Designing an antibody Fv against a putative pterin-4-alpha-carbinolamine dehydratase from Ulvibacterium

Target sequence: MEKLSERTITERLEKFERWQYKDGAIEANFTFKDFREAFSMMTHIAFECEAHNHHPDWTNVYNSLKIRLNTHDAGGVTEKDFQLAHSIEEIIL

Starting Fv, with VH and VL each numbered sequentially: VH: EVKLEESGGGLVQPGGSLKLSCAASGFTFNYFRQSWVRQTPDKRLELVAATGLSSGKTYYPDSVKGRFTISRDRAKNTLYLQMSSLKSEDTAMYYCTRILLDPFGRTQYWGQGTLVTVSA VL: DIVMTQSQKFMSTSVGDRVTVTCKASQNILFVVAWYQQKPGQSPKGLIYSVSIRNSGVPDRFIGSGSGTDFTLTISNVQSGDLAEYFCQQRFFTHLTFGAGTKLELK

Predicted starting complex, target first:
């Protein structure tokens, strides 16, 4: 899996309005009604991450969830990161 | 046992209206998408409405936008499709479907379908 | 809308064979392809999503692949229960379209 150029990342992000390229990763912030909802969504996302065999760097504080995706073996953002980002958006929708 | 059961189909004249229902039974806790998909007599599949788990955001393809409305009754675990201004092209088997996600992956459940025939 | 084209409406095969069903998108899509199976008299069944991820319970002989505009579903060691119609689907957020289907038949 090869890392994508910054140009390609920028083009892909036009379709992912909630996500931005930051410090070698694509990143999104989500806010939920309360902690129960945030944790429930994280649980669903975790199952999806297992299905993708690809896992985020993420932070939850109460109802806030920040998700960062990159591919360490490739040294940057790859197609795997966008595939998982799309699945995450499907779950949260 | 998870089961989806559609009802409300039938014969209707062009310009008419129908409301389809999809009752869900069994323990289904982790679904994240509910949809209506139709299959026309030539076997073509088309999504006609979808809604998400929490946001309530809906999607309609151009072929039905403005004529069809998806809604749900969470207490009754029932999904609805309100159809109006029906056309002969809307003749199809209408399926409701849910996508669930658990530790073993995604599972997509489909009902048996309810037939809608739009004919003069 | 994005059109998903399955150029072969019918494909003949034998039990034990390997068969590849193709699907072409009218535009470069971001790997958001799913595959469905429909046996006669039954509702559709989800097989694969995100190009290559199998739905729960789907045997590993069902293999999805592709990128850009060209996508495939490969069935290795075809079994009699695999004789069905196969549909590809593009699903990008709320935008969903299906291919017209490819029916897999016995030779």
């Amino acid at each position: 899996m090869e890392k994508l150029s910054e140009r390609t990342i920028t083009e892909r992000l036009e379709k992912f309005e909630r996500w931005q390229y930051k410090d070698g990763a694509i990143e999104a912030n989500f806010t939920f009604k309360d902690f129960r909802e945030a944790f429930s969504m994280m649980t669903h996302i975790a199952f999806e991450c297992e299905a993708h065999n690809h896992h985020p760097d993420w932070t939850n504080v109460y109802n806030s969830l920040k998700i960062r995706l990159n591919t360490h073996d490739a040294g940057g953002v790859t197609e795997k990161d966008f595939q998982l980002a799309h699945s995450i958006e499907e779950i949260i929708l | 046992e998870v089961k989806l059961e559609e009802s409300g189909g039938g014969l209707v004249q062009p310009g008419g209206s129908l409301k389809l229902s999809c009752a869900a039974s069994g323990f289904t806790f982790n679904y994240f998408r509910q949809s209506w998909v139709r299959q026309t007599p030539d076997k073509r599949l088309e999504l006609v409405a979808a809604t998400g788990l929490s946001s309530g955001k809906t999607y309609y393809p151009d072929s039905v936008k403005g004529r069809f409305t998806i809604s749900r009754d969470r207490a009754k675990n029932t999904l609805y499709l309100q159809m109006s201004s029906l056309k002969s092209e809307d003749t199809a088997m209408y399926y409701c479907t849910r996508i669930l996600l658990d530790p073993f992956g995604r599972t997509q459940y489909w009902g048996q379908g309810t037939l809608v025939t739009v004919s003069a | 809308d994005i059109v998903m084209t399955q150029s072969q409406k019918f494909m003949s095969t034998s039990v034990g064979d390997r068969v590849t069903v193709t699907c072409k998108a009218s535009q470069n899509i971001l790997f958001v392809v799913a595959w469905y199976q429909q046996k006669p008299g039954q509702s559709p069944k989800g097989l694969i999503y995100s190009v290559s991820i199998r739905n729960s319970g789907v045997p590993d002989r069902f293999i999805g692949s592709g990128s850009g505009t060209d996508f495939t579903l490969t069935i290795s060691n075809v079994q009699s229960g695999d004789l069905a119609e196969y549909f590809c689907q593009q699903r990008f957020f709320t935008h969903l379209t299906f291919g017209a289907g490819t029916k897999l038949e016995l030779k």

All structures and binding effects described here came from computation rather than measurement.

1. The first candidate combined VH D102→I with VL F31→Y. Judged against the starting design, its predicted hold on the target was looser. VL F31, in CDR-L1, had rested against target E79, F82 and Q83; tyrosine kept E79 and Q83 but lost F82, perhaps because its hydroxyl suited that aromatic neighbour poorly. VH 102, in CDR-H3, only grazed target F47 in either form, but nearby VH L101 lost its packing there. Either change could have been responsible, and the starting design remained the current lead.

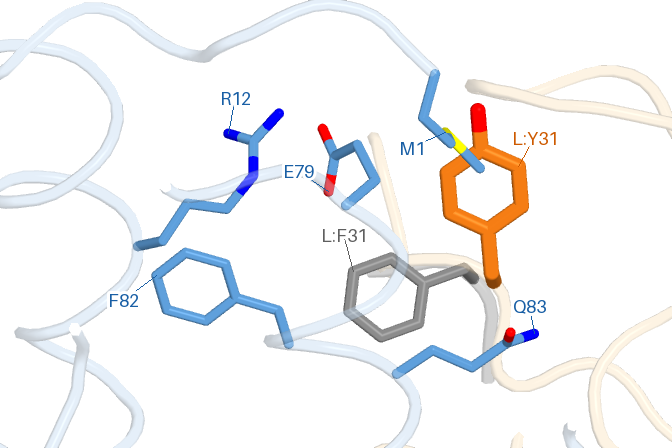
VL F31→Y beside target R12, E79, F82 and Q83, with the old side chain in gray, the new one in orange and target residues in blue. Here and below, any dashes link polar atoms that lie close in one sampled model; the discussion ignores those that don't recur across predictions.

2. Introduced together, VH P103→I and VL V51→I were a neutral change for predicted binding. Isoleucine took over the proline's contact with target F47, suggesting that another nonpolar side chain could serve at this CDR-H3 position. VL 51, in CDR-L2, stayed at the fringe of target Q83, although neighbouring VL S50 lost its backbone hydrogen bond to that residue. Neither change was kept.

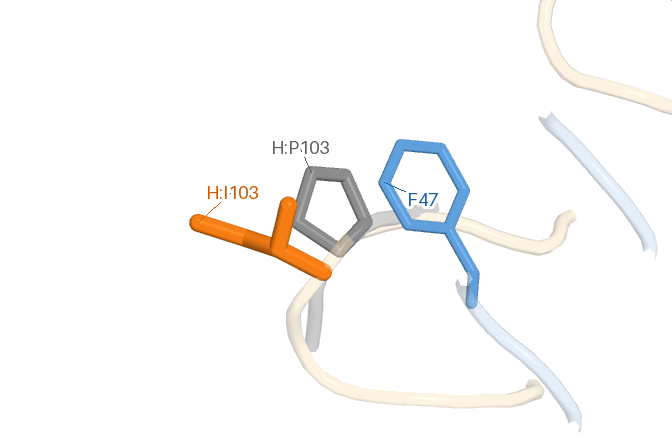
VH P103→I beside target F47.

3. The candidate carrying VH L101→Y and VH P103→A was classed as reducing predicted affinity. VH L101 had lain against target H44, F47 and I91, across two helices. Tyrosine kept H44 and I91 but traded F47 for E48, while alanine at VH 103 still reached F47. VH R106 lost its salt bridges to target E48 and E90. The bulky ring may have disturbed the loop, though removing the proline could have done so too. Both changes were dropped.

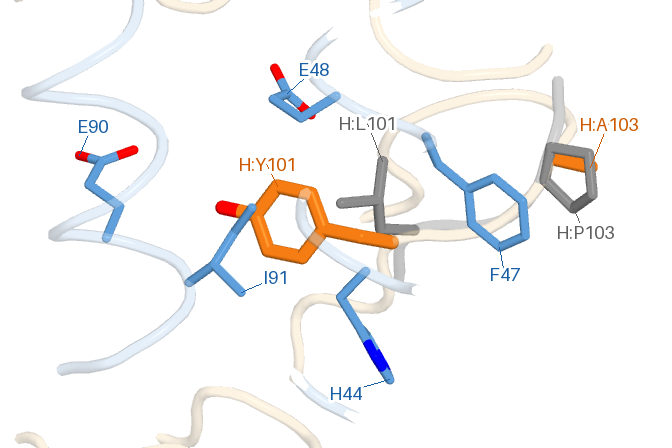
VH L101→Y and VH P103→A among target H44, F47, E48, E90 and I91.

4. For this binder, VL Y49→E with VL I53→A greatly hindered predicted binding. The framework tyrosine had both leaned on target E48 and hydrogen-bonded to it, while VL I53 in CDR-L2 had covered target A51 and H52. The candidate could not be placed reliably on the target, so its contacts were unknown. Plausibly, glutamate brought like charges together just as alanine removed nonpolar surface. The current lead stood.

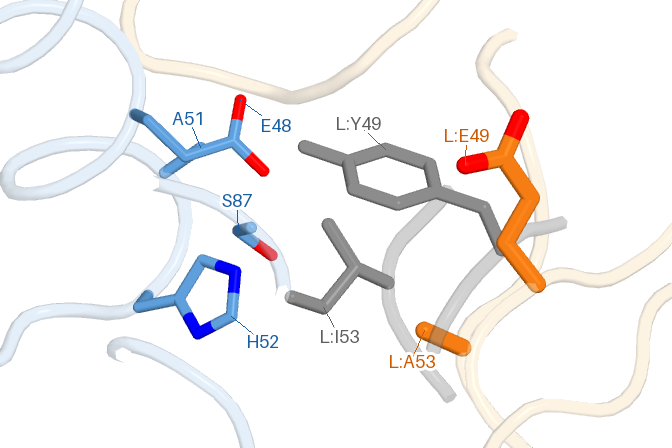
VL Y49→E and VL I53→A, with target E48, A51, H52 and S87.

5. With VH N30→G and VH D102→V, the modelled hold was looser than the current lead's. Before and after, VH 30 in CDR-H1 only brushed target H44, and VH 102 only brushed F47. VH L53 gained contact with target I91, but VH L101 lost F47, as in candidate 1. Both candidates had put a branched nonpolar residue at VH 102, hinting that the aspartate helped shape the loop. Neither isolated that change, and this pair was discarded.

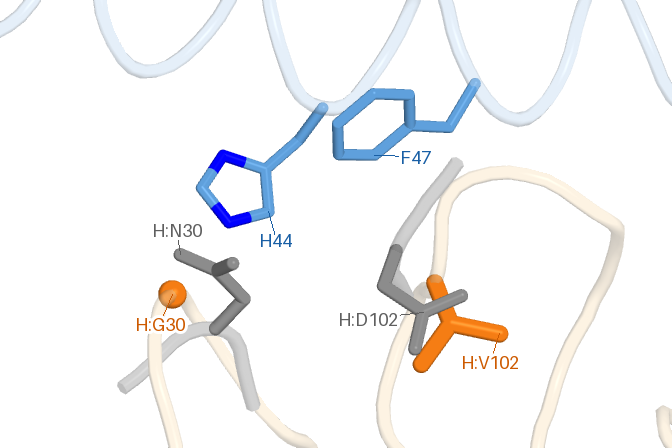
VH N30→G and VH D102→V near target H44 and F47.

6. Making VH F32→L and VL F92→K together was a predicted setback for binding. The CDR-H1 phenylalanine had spanned target E90 and I91, whereas leucine reached only I91. In CDR-L3, VL F92 had nestled against target K15, F16 and H86. Lysine gave up that packing and placed a positive charge near K15, where repulsion was likely. Neither change was carried forward.

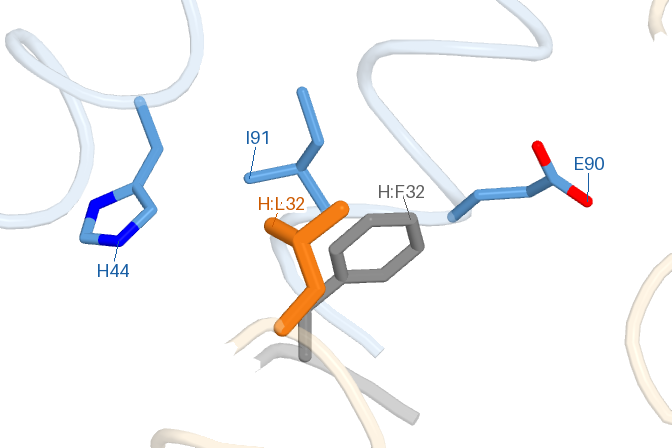
VH F32→L beside target H44, E90 and I91.

7. The pair VL S50→N and VL R91→L fell into the affinity-reducing class in the predictions. Asparagine exchanged the serine's backbone hydrogen bond to target Q83 for hydrogen bonds to H52 and S87. VL R91, in CDR-L3, had made a salt bridge with target E90 and a backbone hydrogen bond to H86. Leucine touched both residues but formed neither bond. The lost charge pairing probably outweighed the new contacts, and the current lead stayed.

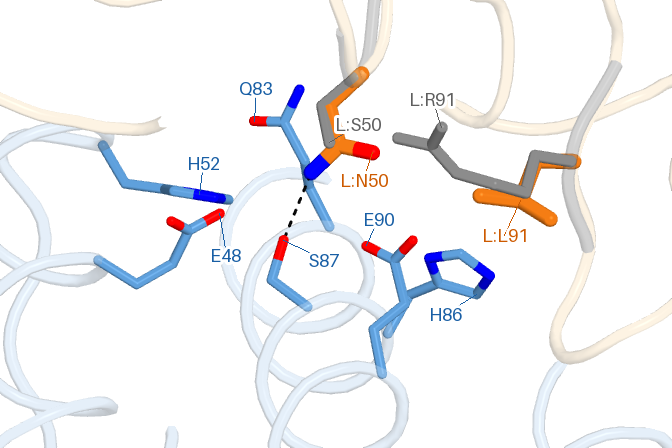
VL S50→N and VL R91→L among target E48, H52, Q83, H86, S87 and E90.

8. VH S54→V together with VL L30→M helped predicted binding. The CDR-H2 serine had hardly reached target E37 and L93, whereas valine settled against E37 and M41. In CDR-L1, methionine kept the leucine's contact with target R12 and added F16, in keeping with a flexible side chain suited to aromatic neighbours. VL F92 lost contact with target H86. Added nonpolar packing at either site or both may have explained the gain. This candidate became the current lead.

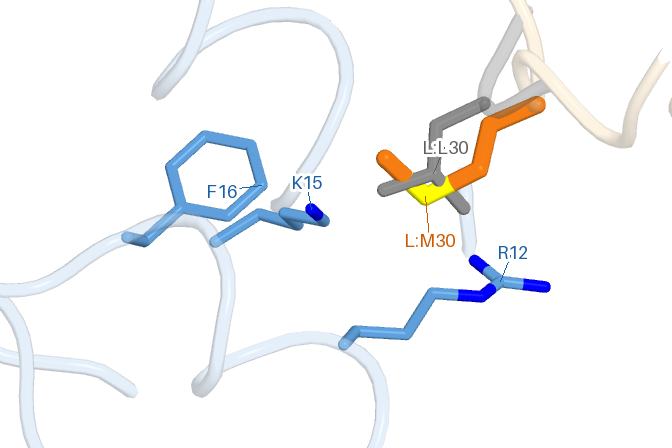
VL L30→M beside target R12, K15 and F16.

9. Against the new lead, the variant with VL I53→L and VL F93→D was predicted to hold the target more loosely. Leucine preserved the contacts with target A51 and H52. VL F93, in CDR-L3, had lain against target K15, F16, H86 and E89, but aspartate made no lasting contact. VH V54 also lost target E37. Replacing a broad ring with a short acid near E89 seemed the likelier cause, and both changes were left behind.

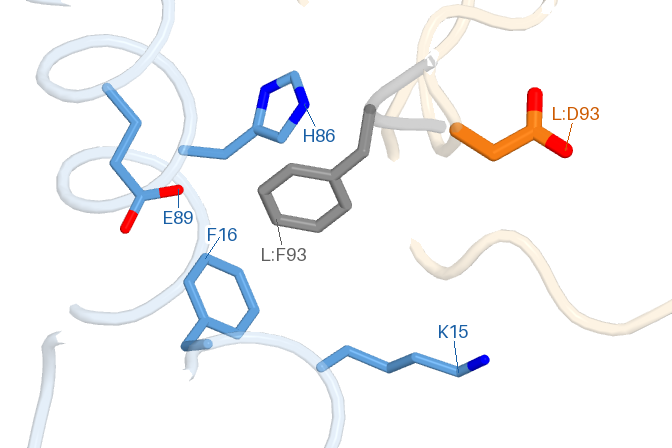
VL F93→D near target K15, F16, H86 and E89.

10. Introduced into the current lead, VH F32→L and VL S50→A were a setback for computed binding. Alanine retained the serine's packing and backbone hydrogen bond with target Q83. VH F32 had by now covered target H44, E90 and I91, and leucine again reached only I91. VH N30 also lost a backbone hydrogen bond to H44. Taken with candidate 6, this suggested that the ring's breadth mattered, although the change was never tested alone. The pair was not kept.

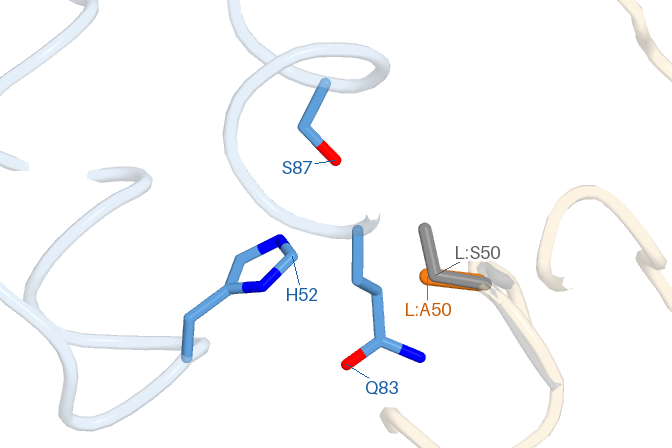
VL S50→A beside target H52, Q83 and S87.

11. The candidate with VH S55→E and VL Y49→L was predicted to be affinity-reducing. VH S55, in CDR-H2, had hydrogen-bonded to the backbone of target L93, and VL Y49 had engaged E48 through both packing and a hydrogen bond. Neither replacement kept a stable contact. VH R33 and VH L53 found new partners, but VH V54 lost target E37 and M41, and VH N30 lost its bond to H44. The missing hydroxyl groups probably contributed, and the current lead was retained.

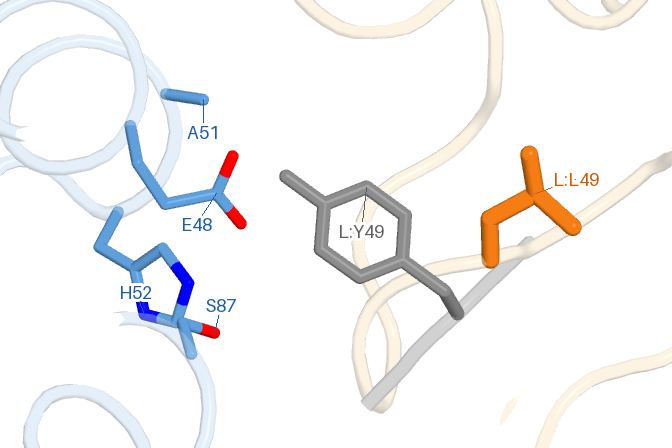
VL Y49→L near target E48, A51, H52 and S87.

12. In this binder, VL S50→Q with VL R91→Q hindered modelled binding. Glutamine at VL 50 still engaged target Q83 and added hydrogen bonds to H86 and S87. Glutamine at VL 91 only skimmed H86 and E90, losing the arginine's hydrogen bond and salt bridge. VH R33 formed its own salt bridge with target E90, apparently without making up the loss. As in candidate 7, extra hydrogen bonds did not ensure a better outcome. Both changes were dropped.

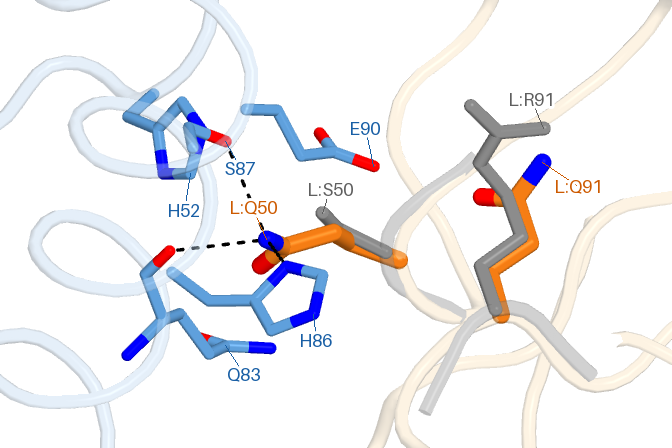
VL S50→Q and VL R91→Q among target H52, Q83, H86, S87 and E90.

13. With VH L101→V and VL F92→L, the predicted hold was firmer than the current lead's. Valine kept the leucine's packing against target F47, E48 and I91, and met H44 through a backbone hydrogen bond instead of packing. VL F92 had retained only target K15, so little was lost when leucine merely grazed K15 and H86. Elsewhere, VH Y31 gained target M41, VH V54 exchanged target E37 for target F32, and VH R106 bonded to the backbone of S87. VH N30 lost its bond to H44, and VH F32 lost E90. A compact residue at VH 101 may have seated the loop better, consistent with the tyrosine result, though the two changes were not separated. Both entered the current lead.

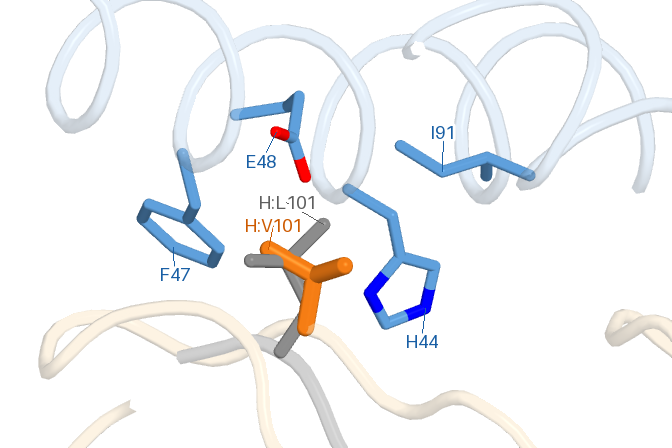
VH L101→V among target H44, F47, E48 and I91.

14. Together, VH G52→V and VL R91→T were a large predicted setback for binding. Valine in CDR-H2 made firm contact with target L93, which glycine had scarcely reached. Threonine kept the backbone hydrogen bond to target H86 but lost the salt bridge to E90, like the earlier replacements of VL R91. Despite a few new contacts elsewhere, VH R106 lost its bond to target S87 and VL F31 lost F82. The missing charge probably mattered, and replacing glycine may also have strained the loop. Neither change was kept.

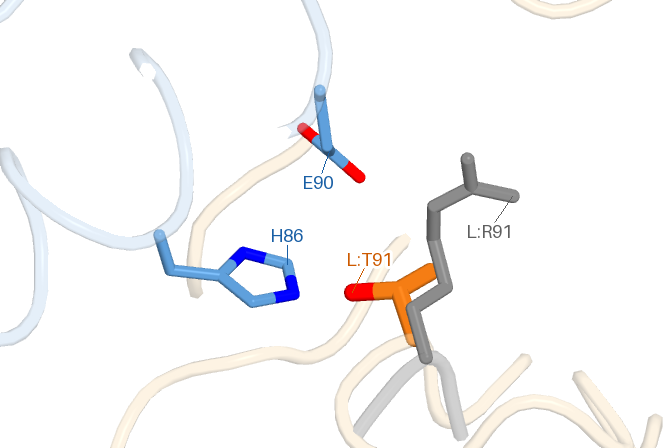
VL R91→T beside target H86 and E90.

15. The combination of VH N30→P and VL T94→R was classed as neutral for predicted affinity. Neither the CDR-H1 position nor the CDR-L3 position held a lasting contact with the target, before or after. VH R33 gained contact with target L93, without evident benefit. The current lead was unchanged.

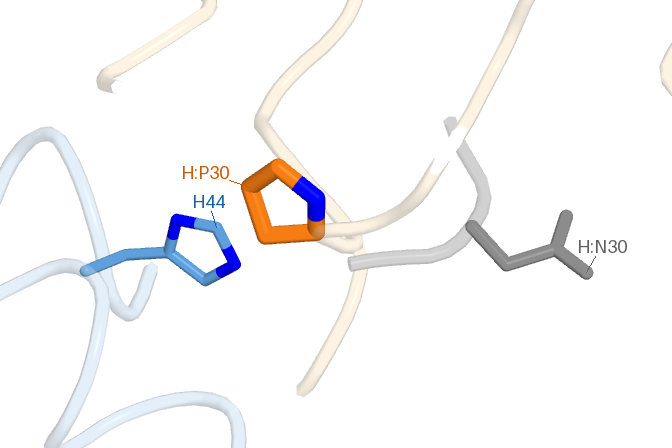
VH N30→P near target H44, with the previous binder overlaid on the new pose.

16. For this binder, VH K57→R with VL T94→R hindered predicted binding. Neither VH 57, in CDR-H2, nor VL 94 engaged the target consistently in either form. VH R106 lost its bond to the backbone of target S87, while VH Y31, VH R33 and VL S50 gained contacts with S40, L93 and S87 respectively. These shifts did not clearly explain the outcome, and the pair was discarded.

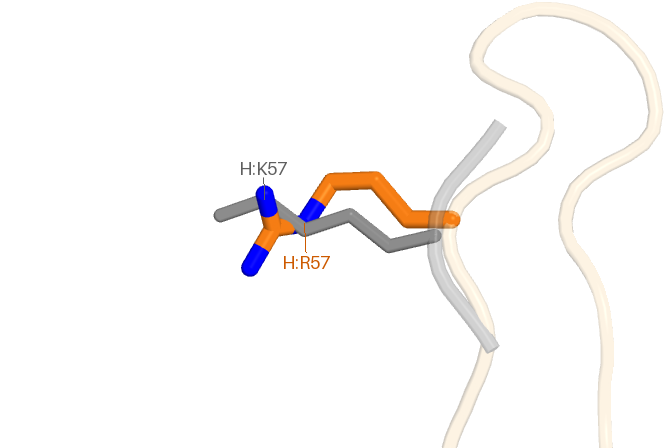
VH K57→R, with no target residue close enough to be drawn.

The best design overall was candidate 13, carrying VH S54→V, VH L101→V, VL L30→M and VL F92→L. Its predicted binding was far better than that of the starting design, and its interface was modelled with moderate confidence.

Final sequence: VH: EVKLEESGGGLVQPGGSLKLSCAASGFTFNYFRQSWVRQTPDKRLELVAATGLVSGKTYYPDSVKGRFTISRDRAKNTLYLQMSSLKSEDTAMYYCTRILVDPFGRTQYWGQGTLVTVSA VL: DIVMTQSQKFMSTSVGDRVTVTCKASQNIMFVVAWYQQKPGQSPKGLIYSVSIRNSGVPDRFIGSGSGTDFTLTISNVQSGDLAEYFCQQRLFTHLTFGAGTKLELK

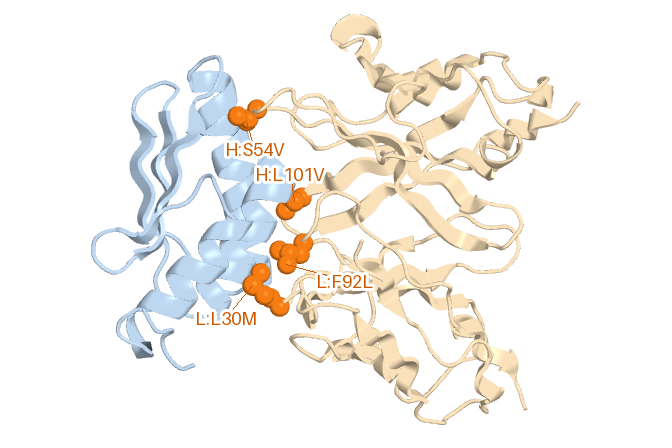
The whole final complex, with the target in pale blue, the binder in pale orange and the side chains that differ from the start as orange spheres.

Because changes came in pairs, the lessons for single positions remained inferences. The predictions favored arginines at VL 91 and VH 106 to meet target E90, with VH R106 also pairing with E48. They favored tyrosine at VL 49, offering both a ring and a hydroxyl to target E48, and retaining the serines at VL 50 and VH 55.

Around these polar contacts, they favored nonpolar side chains of suitable size: compact valine at VH 101 against target F47 and I91, proline or isoleucine at VH 103 against F47, valine at VH 54 near target F32 and I92, methionine at VL 30 against R12 and F16, and isoleucine at VL 53 by H52. Phenylalanine was favored at VH 32 by target H44, at VL 31 by F82 and at VL 93 by K15, while leucine sufficed at VL 92.

The predictions argued against placing an acid near target E48 or E89, a lysine beside K15, a bulky ring at VH 101 or a branched nonpolar residue at VH 102. They also consistently disfavored candidates that gave up the charge at VL 91, even when new hydrogen bonds formed elsewhere.